# Minibinder replacements against ribosomal protein bL21

A tyrosine next to the first residue of the chain marked one edge of the binding site on the target, large ribosomal subunit protein bL21 from Spirochaetota. All structures described here were computed models of target and binder, and all binding outcomes were predicted from them rather than measured.

Target sequence: MYAIVEVKGKQYKIEKGQDILIEYLGDDAKESPEIKTLLLKKDDESVVVGTPYVNGVKISSKIVESLKGDKVVIGKHKRRKDYKRKTGHRHKYHKITIEDITLA

Starting minibinder, 72 residues: SLSRRLARRLLRFLRREMRRQAGNPLARRIEEILLILEDEEDPREIMRVITAIATQGAVSYRKFMNFIRRNQ

Structure prediction before any mutation:
């Protein structure tokens, strides 16, 4: 069983026990973000497609890590404000574990 | 393999069909699903999901079947 879900405007393929990285929710966010199910593949291999969301799907999840690394400039360099050497922007994000996916 | 190539061509066909429905929020959600499927390695799983999408009326089933027959 897996689901394709939307969290904060982005889509993820998830299975029970999987971790996903989502954008930072802020310090005042709920414990876990709302997870909307776009598609569910059941264990009997049938597929339910949402219009736009699949009803009756309950996804249990937990935020297991919050990473705050947007102000570090480490390492390679140097000195003046050289911006382009980074491997991309350092954004804040959360690591979320999908604990269970059930269809009521 | 050839099955994988056919499945990927069908994915691109369906994404194009969804884009033609500009302003339809359901079509936009389905395009997002199809984008996730581009990373799927099993062509049978791709076809299972696409068939479910087609049977729920998001794309003309006749166009879908004609495309499959034309590309076998």

That tyrosine, target Y2, lay near the target lysines K13 and K41. The site continued across strands bearing the nonpolar I4, L38, L39, V47 and V49, and on to a loop running from G50 to Y53. The binder faced this surface with helix 2, helix 3 and the loop between them. Each candidate carried one replacement and was compared with the template, meaning the best design at that point.

## Helix 3 and the target strands

Q56F was flagged for a large predicted loss of affinity. In the template, Q56 on binder helix 3 rested against target V49. With phenylalanine there, the binder could not be placed reliably on the target. An aromatic ring might seem a good partner for valine, but it may have been too bulky, and it lacked glutamine's capacity for hydrogen bonding.

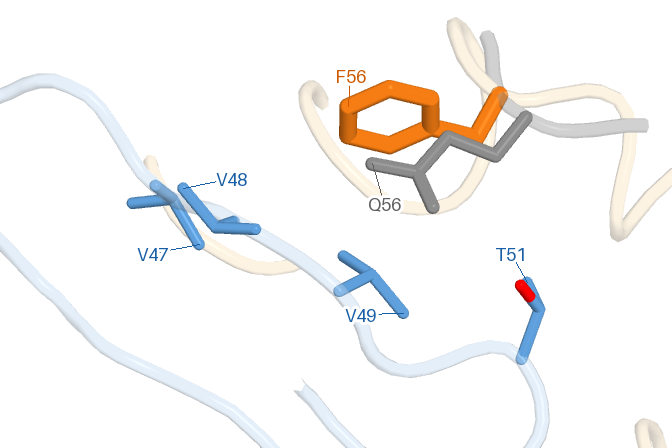
Q56F near target V47, V48, V49 and T51, with the old side chain in gray, the new one in orange and target residues in blue. Only one of the repeated predictions is pictured each time, with dashes for its possible hydrogen bonds; the discussion ignores those that don't recur across predictions.

With E45R, the binder ranked far below the template in predicted binding. Binder E45, on helix 3, had lain against target Y2 and K41, forming a hydrogen bond with the tyrosine and a salt bridge with the lysine. The arginine candidate gave no dependable complex. Reversing the charge probably turned the attraction to K41 into repulsion.

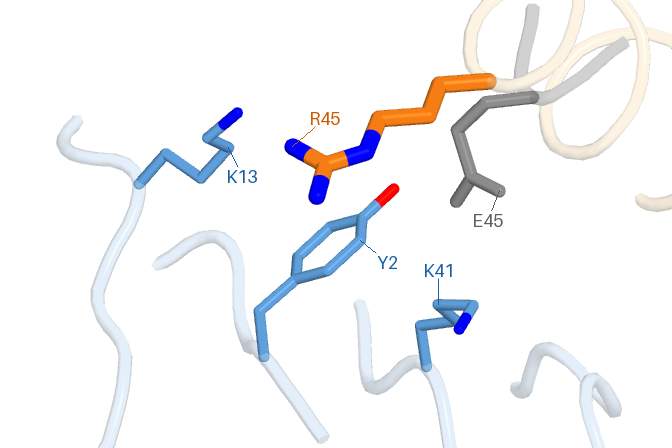
Binder E45R beside target Y2, K13 and K41.

## Along helix 2

The model indicated that I33H greatly weakened the interface. Binder I33 had nestled among target I4, L38 and L39, and the histidine candidate found no convincing position on the target. A flat, polar imidazole is costly to take out of water, and these hydrocarbon side chains presumably offered it nothing in return.

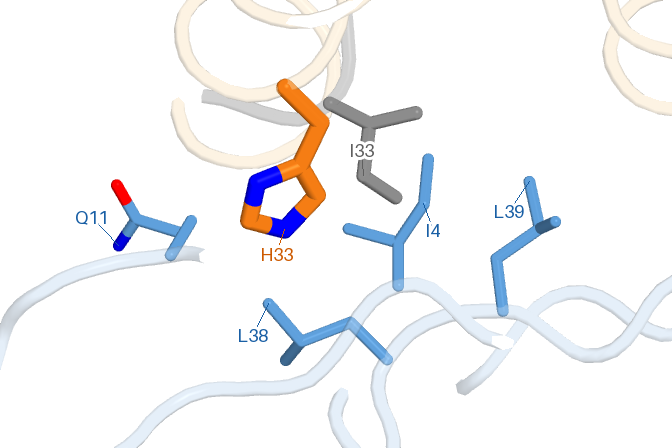
I33H with target I4, Q11, L38 and L39.

For R29W, the predicted change in binding was a decrease. Binder R29 had formed a salt bridge with target E6 while leaning on target L38. Tryptophan removed the positive charge and put a rigid ring system in place of a flexible chain. Either could have mattered, but the modeled arrangement was too uncertain to tell.

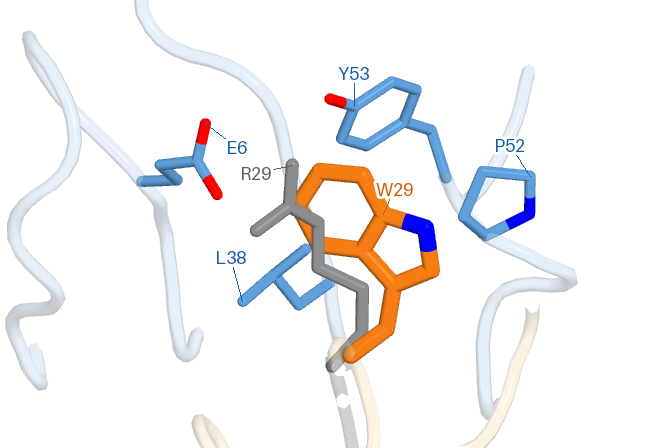
R29W among target E6, L38, P52 and Y53.

Predicted binding after E32N was on par with that of the template. Both the glutamate and the shorter, neutral asparagine lay against target Q11, and binder R29 picked up a contact with target P52. The charge at binder position 32 therefore seemed dispensable. The starting design remained the template.

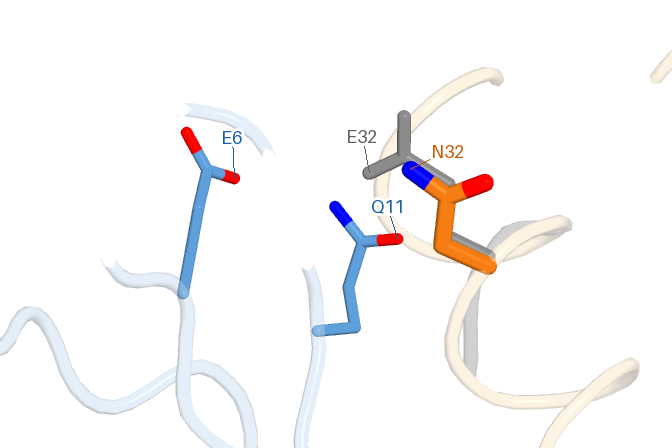
E32N next to target E6 and Q11.

The takeaway for L35R was that predicted binding improved, and this candidate became the template. Neither leucine nor arginine at this helix 2 position held a steady contact with the target, so the contacts did not explain the gain. Arginine generally suits an exposed helix surface better than leucine does, although that was only a possible reason here.

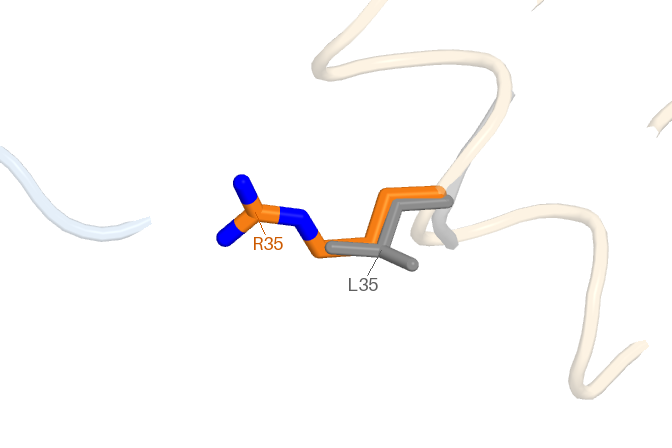
L35R on the binder, with no target residue close enough to be drawn.

## The loop between helices 2 and 3

E40Y drew a flag for a predicted loss of affinity. Binder E40 had reached from the loop to form a salt bridge with target K13. The tyrosine settled against target Y2 and K13, but it carried no charge. Contact through the ring apparently did not repay the loss of the ion pair.

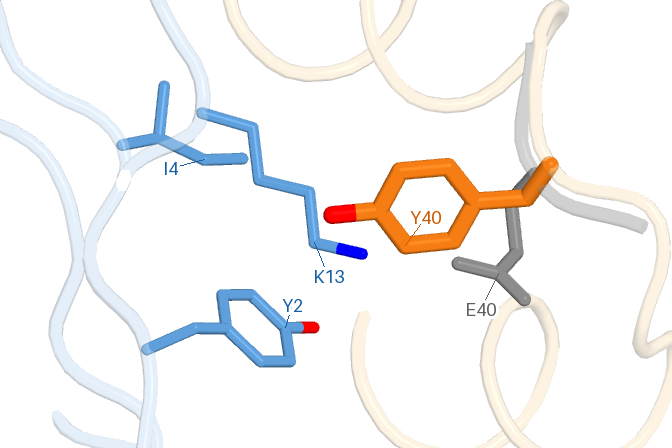
E40Y beside target Y2, I4 and K13.

With E40K, the candidate was expected to bind far less well than the template. The salt bridge partner of target K13 became another lysine, and no trustworthy binding arrangement emerged. Together with the tyrosine result, this suggested that removing the negative charge was costly and reversing it more so.

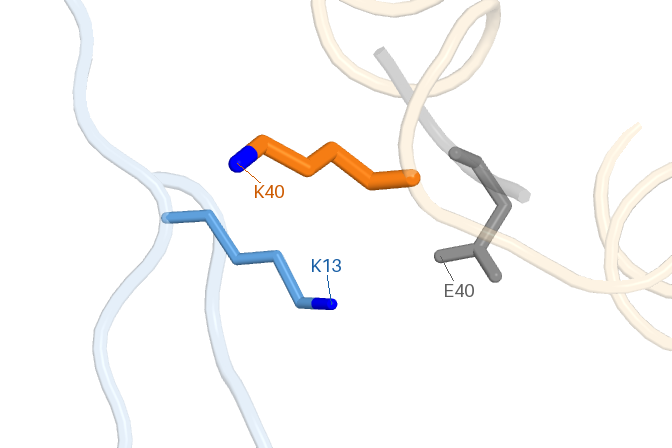
E40K shown with target K13.

## Helix 3 over the target valines

According to the model, A52F severely weakened the interface. The methyl group of binder A52 had sat against target V47, whereas the phenylalanine candidate could not be docked with any certainty. Helix 3 probably passed so close to the strand here that there was room for alanine but not for a ring.

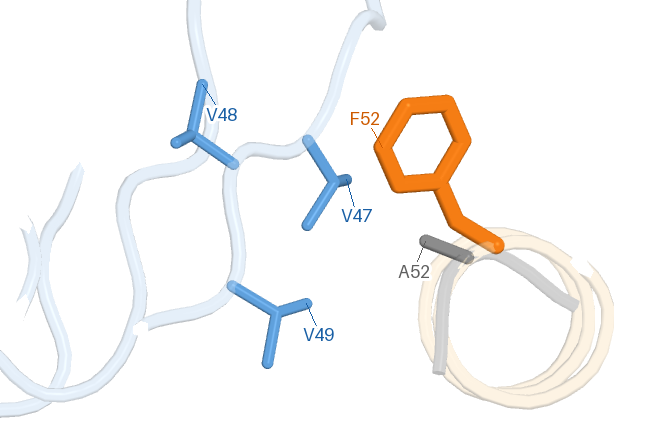
A52F near target V47, V48 and V49.

The computed change in binding for I53K was a large decrease. Binder I53 had made a nonpolar contact with target V49, and lysine left the binder's placement unresolved. The likely cost was bringing a charged amine onto a greasy patch with no nearby acid to pair with it.

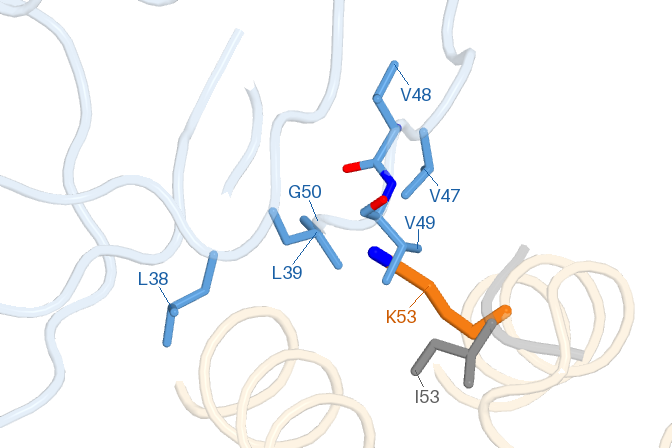
I53K laid onto the earlier design's pose, with target L38, L39 and V47 through G50.

## Acidic side chains on helices 2 and 3

After E32N, this time made in the template carrying L35R, predicted binding was again about level. Asparagine kept the contact with target Q11 and removed a close approach between the negative charges of binder E32 and target E6. Meanwhile, binder L26 lost touch with target T51, and binder R29 lost a hydrogen bond to target Y53. These effects may have cancelled out, and the replacement was not kept.

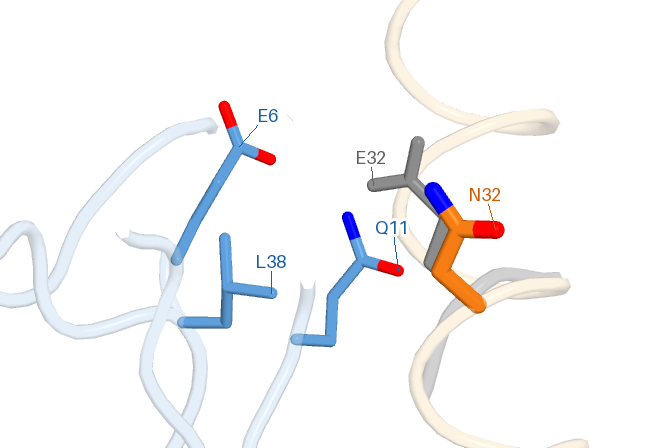
E32N with target E6, Q11 and L38.

The upshot of E45T was that predicted binding deteriorated sharply. Threonine still touched target K41 and hydrogen-bonded to it, but the salt bridge and this position's contacts with target Y2 were gone. Farther along helix 3, A52 lost its contact with target V47, and Q56 lost its hydrogen bond to that residue's backbone.

There were compensations: binder E40 gained a hydrogen bond to target Y2, binder V49 met target L39 and V47, and like-charge approaches to target K41 and the target's own E45 disappeared. As these did not make up the difference, and arginine had also fared badly, binder position 45 appeared to need glutamate's charge, its reach or both.

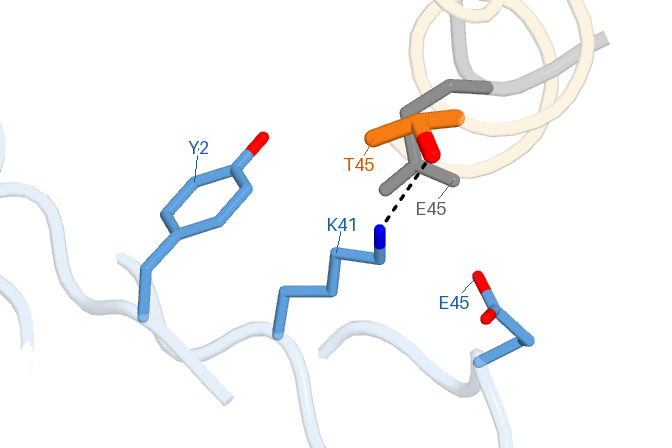
Binder E45T beside target Y2, K41 and E45.

## The target loop and its neighboring strands

L26Q was flagged for a predicted affinity gain and joined L35R in the template. Leucine at this helix 2 position had rested on target T51, whereas glutamine formed a hydrogen bond to the backbone of target G50. Binder R29 also gained contact with target L38 while losing its hydrogen bond to target Y53, and binder I36 reached target Y12. Loops often leave backbone groups unpaired, which may explain why an amide suited this spot.

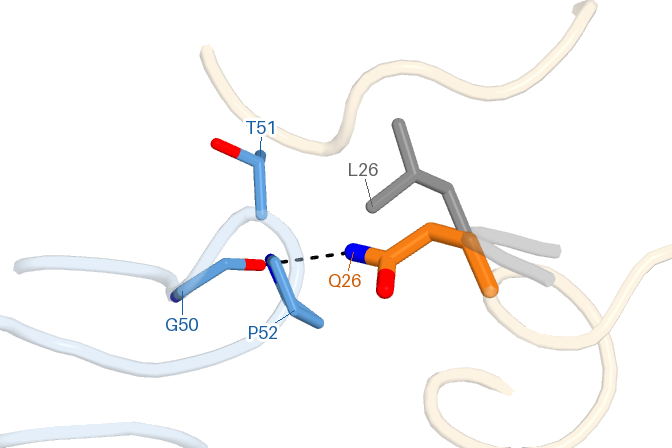
L26Q next to target G50, T51 and P52.

With I53M, the binder ranked above the template in predicted binding, and the replacement was carried forward. Isoleucine on helix 3 had touched target V49, and methionine kept that contact while extending to target L39. Its longer, unbranched chain probably filled the nonpolar patch more fully. Elsewhere, binder Q26 came against target P52, while binder E45 and R48 eased away from target Y2 and V47, respectively.

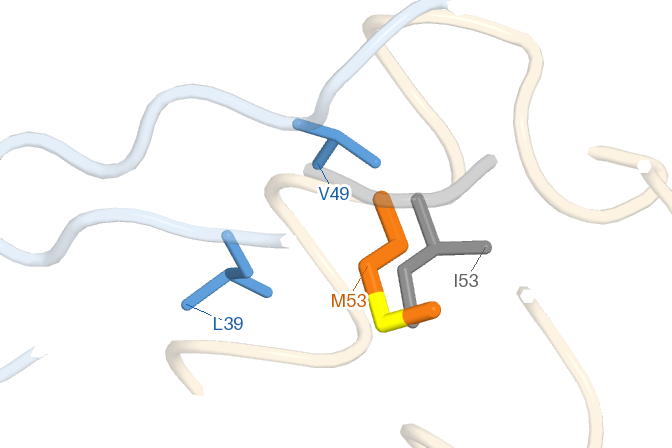
I53M with target L39 and V49.

The model indicated that M53V weakened the interface. Valine no longer reached target L39 and only grazed target V49, and binder Q26 lost its contact with target P52. Binder E45 settled back against target Y2, and binder R48 against target E45 and V47, without offsetting the loss. Nonpolar character alone seemed insufficient at binder position 53, where length also counted.

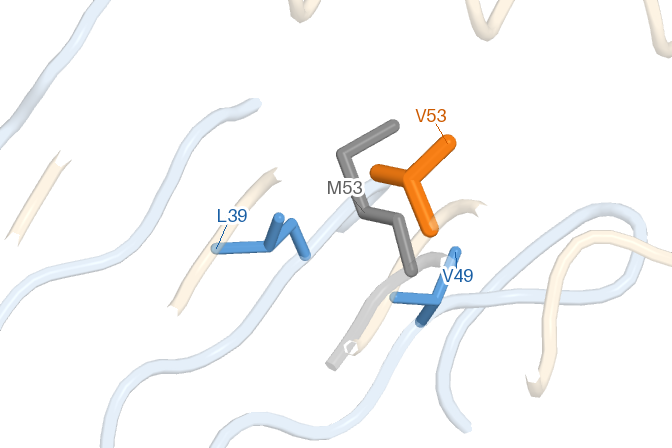
M53V with target L39 and V49.

For A58I, the computed result was a decrease in binding. Binder A58, in the loop after helix 3, had only brushed target V49, while isoleucine lay against both V49 and T51 of the target. Binder E45, R48 and V49 also gained contact with target Y2, V47 and L39, respectively. However, binder M53 lost target L39, and binder Q26 lost target P52. The added bulk may have shifted the binder away from more useful contacts.

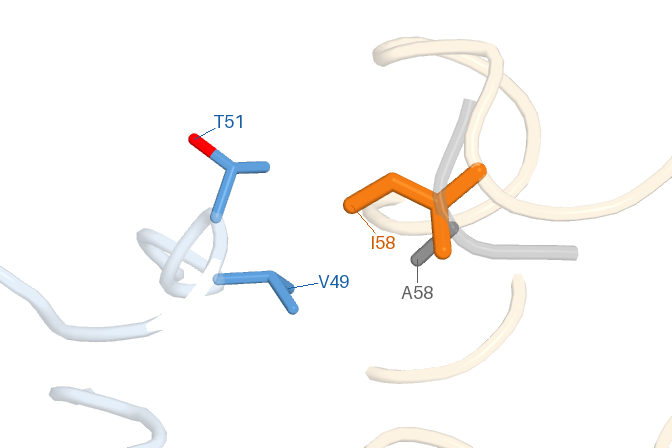
A58I near target V49 and T51.

## The whole interface

The best design was L26Q+L35R+I53M, which was predicted to bind far better than the starting design. Its interface was modeled with confidence. In that complex, binder R35 formed a hydrogen bond with target Q11, a contact that had not been steady when the arginine was introduced.

Best design: SLSRRLARRLLRFLRREMRRQAGNPQARRIEEILRILEDEEDPREIMRVITAMATQGAVSYRKFMNFIRRNQ

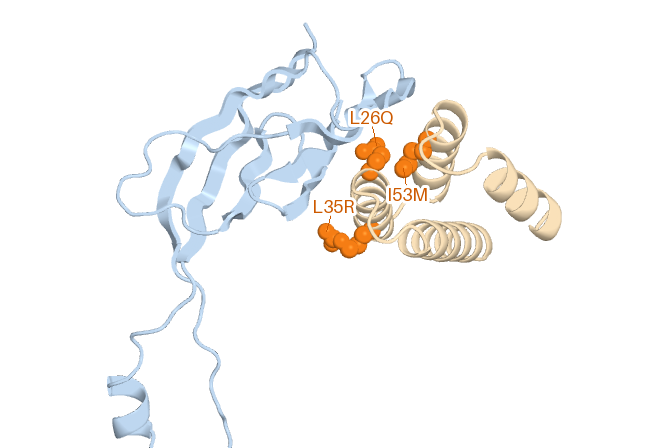
The whole final complex, with the target in pale blue, the binder in pale orange and the side chains that differ from the start as orange spheres.

The predictions favored a binder with a closely fitted nonpolar center. Binder I33 covered target I4, L38 and L39, with binder I36, which was never varied, alongside. A small alanine at position 52 suited target V47, and a long, flexible methionine at 53 spanned target L39 and V49.

Around that center, they favored glutamate at binder position 40 for target K13, and at 45 for target K41 and Y2. Glutamines at 26 and 56 supplied hydrogen bonds to the target backbone, the former at G50 and the latter at V47 and V49. Arginine was preferred over tryptophan at 29 and over leucine at 35, while position 32 accepted glutamate or asparagine.

The changes to avoid, by these predictions, were removing or reversing the negative charge at binder positions 40 and 45, placing polar or charged groups at 33 and 53, shortening the side chain at 53, and adding bulk at 52, 56 or 58.